Mutating a helical minibinder against a plant glutaredoxin

The starting design was a minibinder of 71 residues, modelled with four helices contributing to its interface with a glutaredoxin from Mesangiospermae.

Target sequence: MGSMQSSQKSKEEMETAMNKAKEIAASSPVFVFSKTYCGYCNRVKDLLKQLGAAHKVIELDTESDGGEIQAALAEWTGQRTVPNVFIGGKHIGGCDSVLEKHRTGQLVPLLNDAGAIPLST

Starting binder sequence: LSLLERRVRELFGDDEAFFRMFETARRKGKSVDEAAEEEAEEHAGMAGSEEEARVIREIFEEKRRRYLERQ

Here is the predicted structure of the unmutated complex.
Amino acid sequence: MGSMQSSQKSKEEMETAMNKAKEIAASSPVFVFSKTYCGYCNRVKDLLKQLGAAHKVIELDTESDGGEIQAALAEWTGQRTVPNVFIGGKHIGGCDSVLEKHRTGQLVPLLNDAGAIPLST
Amino acid sequence: LSLLERRVRELFGDDEAFFRMFETARRKGKSVDEAAEEEAEEHAGMAGSEEEARVIREIFEEKRRRYLERQ
């Protein structure tokens, strides 16, 4: 019953998007899955800049496969929303999670452990 | 403007990013009204207060109006 080719294609597309999302998340000390119009994404990016943390961003709304990547993130991490933040390849969460870790003194150690803050001093 | 409203409007202030989102929705066959409402409710759901949620909804409506005025 159902569309077997459509079902198999969807599974392959999910696997492809999952692998891509995992590679992206691991590609930088900090990675932010984002959308350009999202104010909460901007808040996270602003904080990372303020802290001097090296980070990379993918703007899912400008990617042809952004919707597939977002669905894969939801399946992989349980979080469908942006910003979706990874530090040292570990899923941190959204804007609220990042801000909470900062308020409680946990964010900077995570950034340091990931090598996101230069060791110049 | 209250301090809260000023901060939220600054965070959601990039008109061109909103306009690109509306254009993408149209290319996918979704109305601009539908796109604006869906995205507004998603972002309002992440707000830390009802006041913040209200401001977010107002911002999305304003961006929708500005976009449609350009058409």

The structures described here, and the binding outcomes drawn from them, were computed rather than measured.

In the binder's first helix, L11 lay against target G39, N42 and R43, with a backbone hydrogen bond to N42, and F12 covered target C38, G39 and Y40. Binder A17, F18 and M21 in the second helix and E39 and H43 in the third gathered around the target's loop residue Y37. Binder M46, also in the third helix, and E52 and I56 in the fourth met target Y40. Each mutant was made from, and compared with, the best design so far, called the parent.

Binding was evaluated for M21H, which hurt it in the prediction. Histidine touched target Y37 just as methionine had, so the contacts did not explain the loss, though a flexible, nonpolar chain may fit that ring better. The parent was retained.

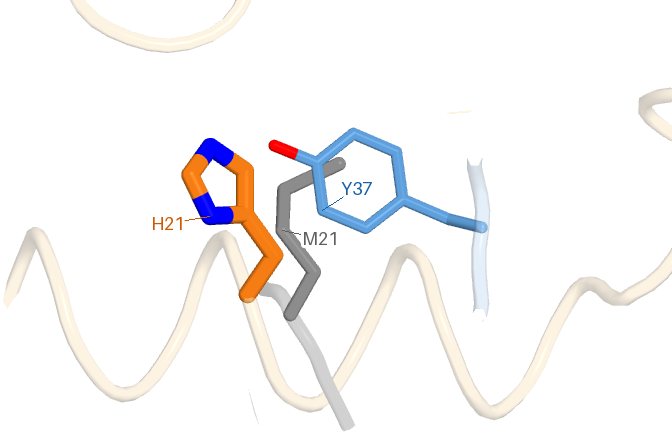
Binder mutation M21H beside target Y37, with the old side chain in gray, the new one in orange and the target in blue. Dashes in these pictures mark polar contacts in a single prediction; the text counts only contacts that most of the models share.

With F18Y in the sequence, predicted affinity was far lower. The ring still met target Y37, but binder L11 lost its hydrogen bond to target N42, and binder F12 its contact with target C38. The added hydroxyl may have displaced the first helix, and the mutation was dropped.

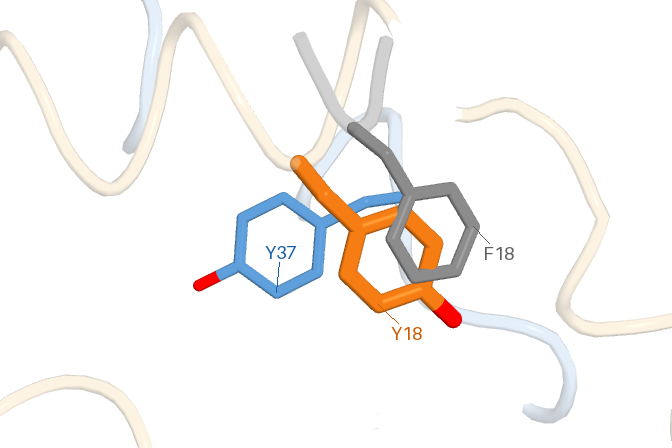
Binder mutation F18Y beside target Y37.

F18L was modelled next and appeared to impair binding severely. The complex could not be placed with confidence, so leucine's contacts were unknown. In this parent the phenyl ring against target Y37 was evidently hard to replace, and it stayed.

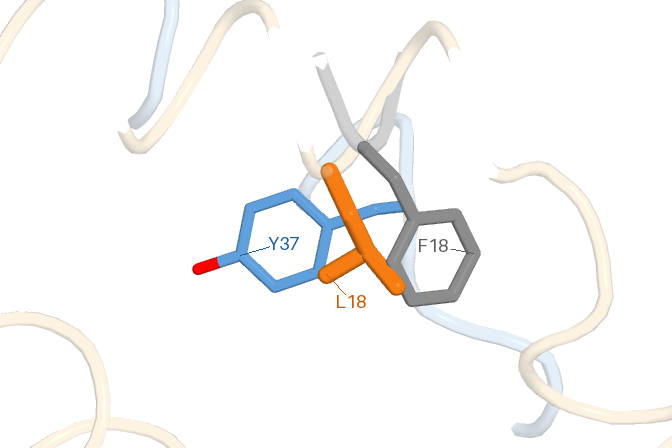
Binder mutation F18L beside target Y37.

The combination of L11T, M46Y and I56W greatly hurt predicted binding and was discarded. It put a branched, polar residue opposite target G39 and two large rings where the binder had met target Y40. Crowding was plausible, but no reliable arrangement emerged and no single mutation could be blamed.

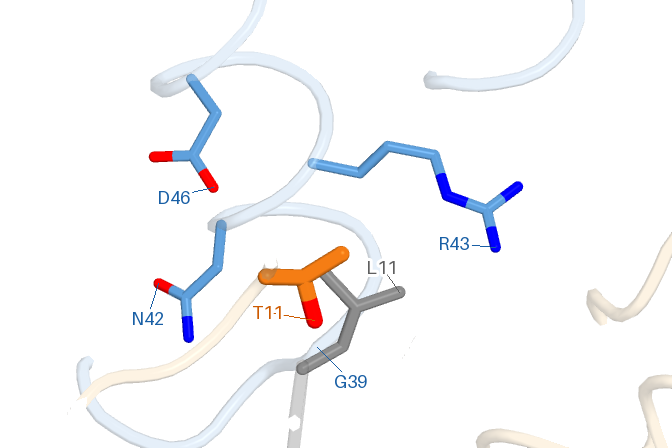
Binder mutation L11T with target G39, N42, R43 and D46.

Once L11Y, M21Y and F22Y were introduced, computed affinity fell. Binder Y11 kept leucine's contacts, Y21 reached target D61 as well as Y37, and position 22 remained without a steady partner. The contacts offered no reason for the decline, and the parent stood.

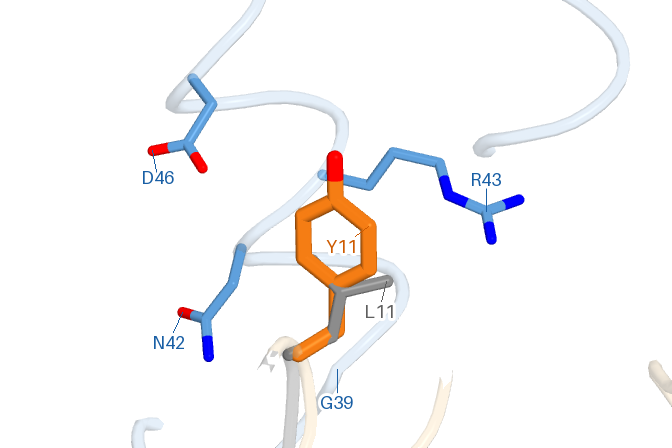
Binder mutation L11Y with target G39, N42, R43 and D46.

A mutant carrying A17I, M21I and E39A appeared to bind far more weakly, and its placement was uncertain. All three positions had bordered target Y37. Alanine could not supply binder E39's hydrogen bond to that tyrosine, and the isoleucines may have fitted poorly around it. None was carried forward.

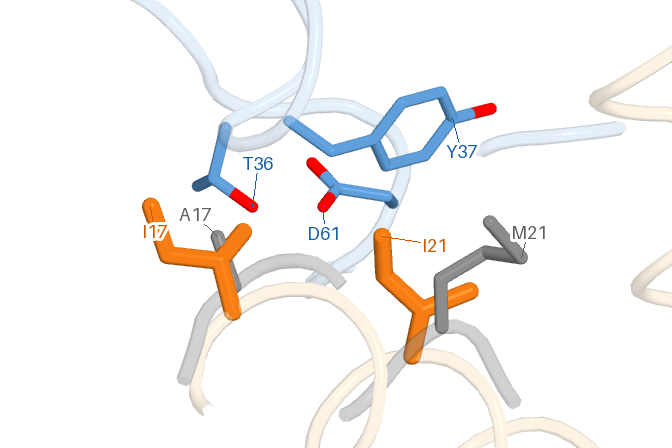
Binder mutations A17I and M21I with target T36, Y37 and D61.

Binding was evaluated for F12W, G13R and T24R, which together were predicted to help. Binder W12 laid a larger ring over the same stretch of target, C38 to Y40, while R13 found no steady partner. In the second helix, where threonine had made no lasting contact, R24 formed a salt bridge with target D61 and a hydrogen bond to its backbone. This pairing of opposite charges was a likely contributor, though it was not tested alone. The mutant became the parent.

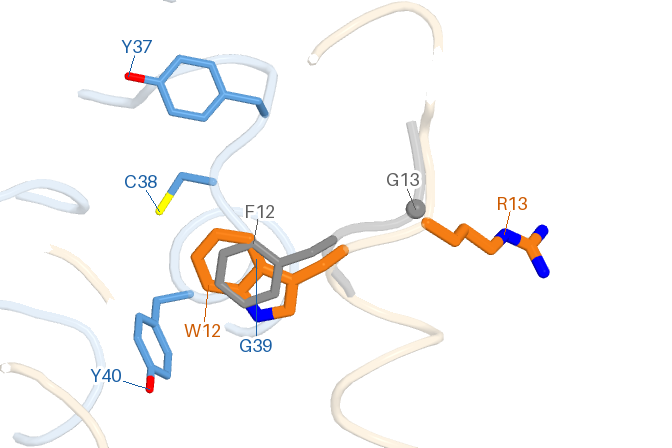
Binder mutations F12W and G13R with target Y37, C38, G39 and Y40.

With L11Y, R24Y, A47K and E52H in place, expected affinity dropped sharply. Binder Y11 lost its hold on target N42, and Y24 touched target D61 and T62 but could not form arginine's salt bridge. Binder K47, in a loop, gained a salt bridge with target D96, and H52 kept a hydrogen bond to target Y40. The new contacts apparently did not make up for those lost, and the set was rejected.

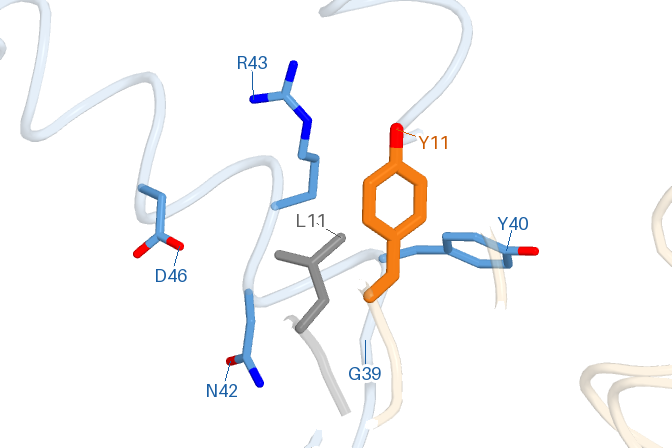
Binder mutation L11Y with target G39, Y40, N42, R43 and D46.

The model of L11I suggested severely impaired binding. Isoleucine kept only the contact with target G39, losing N42, R43 and the backbone hydrogen bond. Branching next to the backbone may have stopped the binder's helix from approaching the target's closely. Leucine was retained.

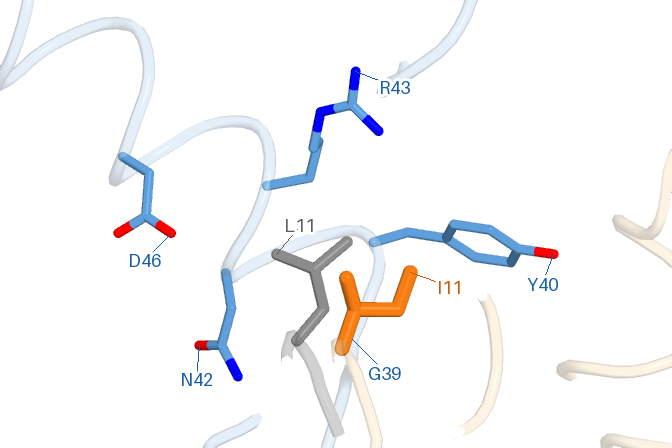
Binder mutation L11I with target G39, Y40, N42, R43 and D46.

On evaluation, A17L greatly hurt predicted binding. Leucine touched target T36 and Y37 as alanine had, and binder E42 gained a salt bridge with target K35, but the hydrogen bond from binder L11 to target N42 disappeared. Extra bulk against the target loop probably shifted the binder, and A17 stayed.

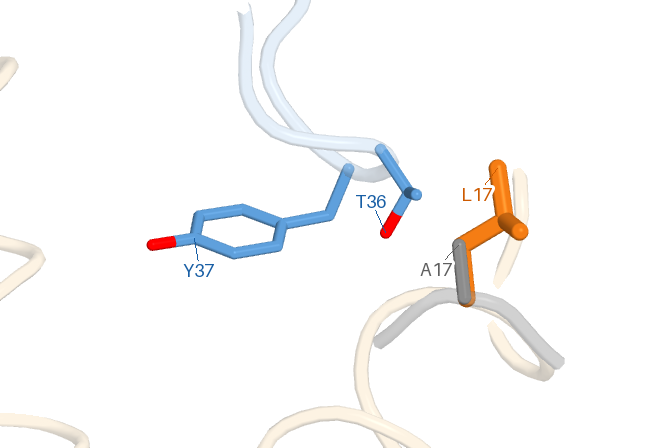
Binder mutation A17L with target T36 and Y37.

Once L11A was in the sequence, predicted affinity was higher. Alanine gave up packing against target N42 but kept the backbone hydrogen bond to it, along with the contacts to G39 and R43. Binder R13 now formed a salt bridge with target D46, and binder H43 gained a backbone hydrogen bond with target Y40 as binder I56 drew away. A smaller side chain seemed to let the helices settle more favorably, and this mutant became the parent.

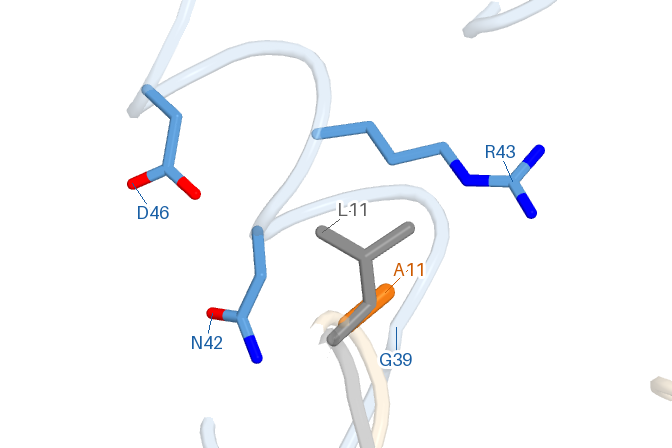
Binder mutation L11A with target G39, N42, R43 and D46.

Modelled together, V8W, A11L, M21V and E39V appeared to impair binding. Binder W8 only grazed target R43, as valine had, while V21 and V39 both touched target Y37, the latter without glutamate's hydrogen bond. With leucine restored, the binder's R13 salt bridge and H43 hydrogen bond vanished again, consistent with a preference for alanine at position 11. The parent was kept.

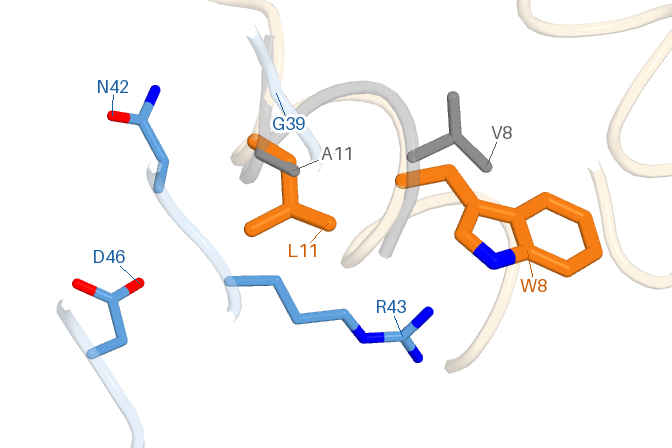
Binder mutations A11L and V8W with target G39, N42, R43 and D46.

Binding was evaluated for R7E, V55I, I56V and E61A, which helped it in the prediction. The contacts did little to explain this. In the binder's fourth helix, positions 55 and 61 had no steady target partner before or after, and position 56 still just brushed target Y40. R7E removed a positive charge near target R43, which may have eased repulsion. All four were carried forward in the new parent.

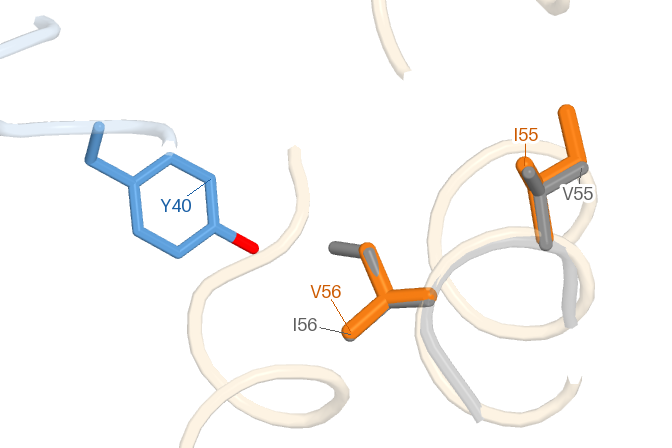
Binder mutations I56V and V55I near target Y40.

With E39F, H43L and F60T, computed affinity was much lower. Binder F39 met target Y37 without the hydrogen bond, and L43 packed against Y37 instead of Y40, though its backbone hydrogen bond survived. Binder T60 lost the contact that phenylalanine had made with Y37, as did binder W12, and binder R24 loosened on target D61. The pocket around the tyrosine seemed disrupted, and the mutations were dropped.

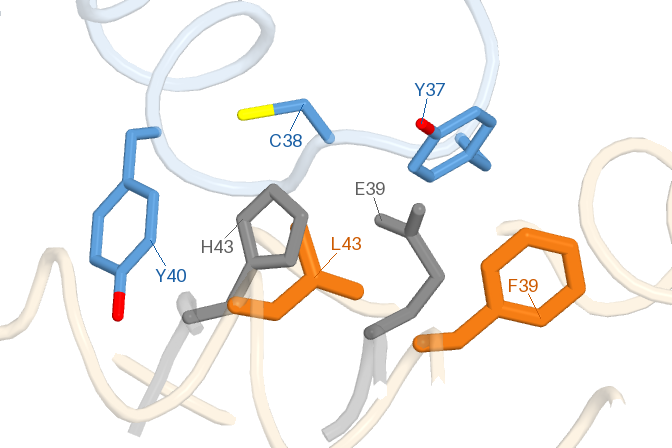
Binder mutations H43L and E39F with target Y37, C38 and Y40.

The mutant with R13G, R24A, E42D and M46Q appeared to bind far less well. Binder D42 preserved a salt bridge with target R80, and Q46 kept methionine's contacts while adding a hydrogen bond to the backbone of target V82. However, the salt bridges to target D46 and D61 went with the arginines, and binder H43 and A47 lost their backbone hydrogen bonds with target Y40. These losses probably dominated, and the parent remained.

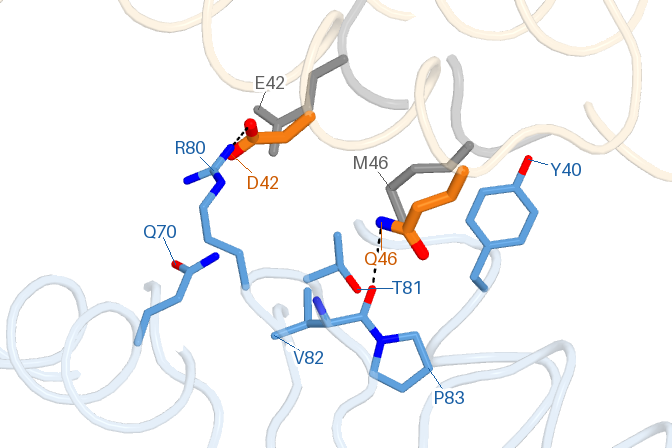
Binder mutations M46Q and E42D with target Y40, Q70, R80, T81, V82 and P83.

Taken together, A17G, F18L and V56I neither helped nor hurt predicted binding appreciably. Binder G17 made only glancing contacts, L18 packed against target Y37, and I56 stayed marginal. Binder D14 came against target T36 and Y37, while binder R24 lost its salt bridge. F18L had been very damaging alone, so its cost apparently depended on context, perhaps the room left by glycine or the intervening changes to the parent. The mutant was not adopted.

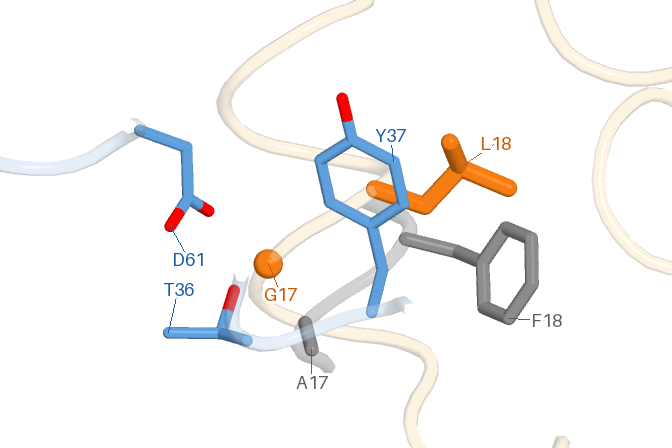
Binder mutations A17G and F18L with target T36, Y37 and D61.

Once R13E, A17I, F18A and R24E were introduced, expected affinity fell steeply, and no dependable complex was obtained. Glutamates in place of the arginines would face like charges at target D46 and D61, while the other two mutations reshaped the surface against target Y37. Any of these could have contributed, and none was kept.

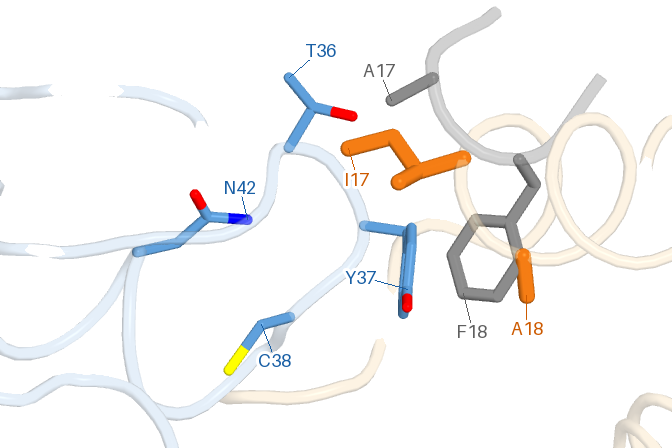
Binder mutations A17I and F18A with target T36, Y37, C38 and N42.

When V8D, W12Y, R13H and H43G were modelled, they appeared to impair binding severely, leaving the binder's position unresolved. The set shrank the ring covering target Y37 to Y40, removed the arginine paired with target D46, and stripped a side chain from beside target Y40. Aspartate and glycine can also destabilize helices. The causes could not be separated, and the parent was retained.

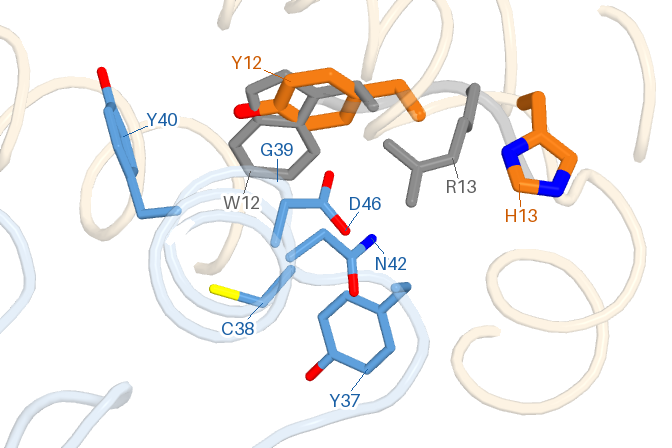
Binder mutations W12Y and R13H with target Y37, C38, G39, Y40, N42 and D46.

The best design overall carried R7E, L11A, F12W, G13R, T24R, V55I, I56V and E61A. It was predicted to bind far better than the starting design, through a confidently modelled interface.

Final binder sequence: LSLLEREVREAWRDDEAFFRMFERARRKGKSVDEAAEEEAEEHAGMAGSEEEARIVREIFAEKRRRYLERQ

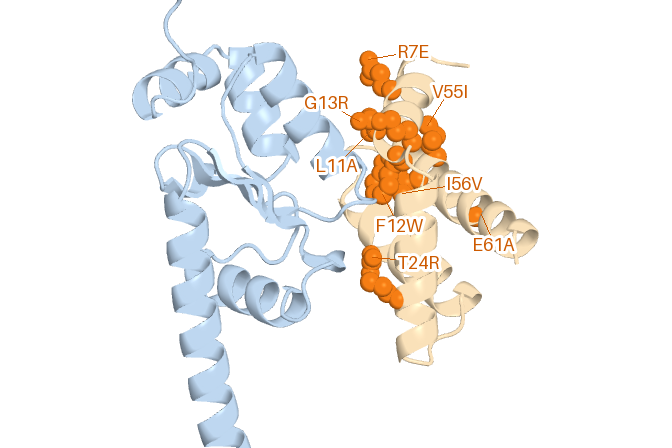
The final complex, with the target in pale blue, the binder in pale orange and side chains that differ from the start as orange spheres.

The predictions favored a binder that enclosed target Y37 with aromatic and nonpolar side chains, here W12, F18, M21 and F60, and offered it a hydrogen bond from E39. Target Y40 was held by binder W12, H43 and M46, with backbone hydrogen bonds involving H43 and A47. Small residues suited the close approaches, with alanine at binder position 11 opposite target G39 and at 17 against target T36 and Y37. Complementary charges surrounded this core: binder R13 and R24 paired with target D46 and D61, and binder E42 and E52 with target R80 and R43, although none of these pairs was tested alone.

The predictions disfavored bulk at binder position 17, large or branched residues at 11, tyrosine at 18 and histidine at 21. Combinations that removed the two arginines or the E39 hydrogen bond also fared poorly. Extra contacts were no guarantee of improvement, and designs that lost the backbone hydrogen bond to target N42 were consistently predicted to bind much more weakly.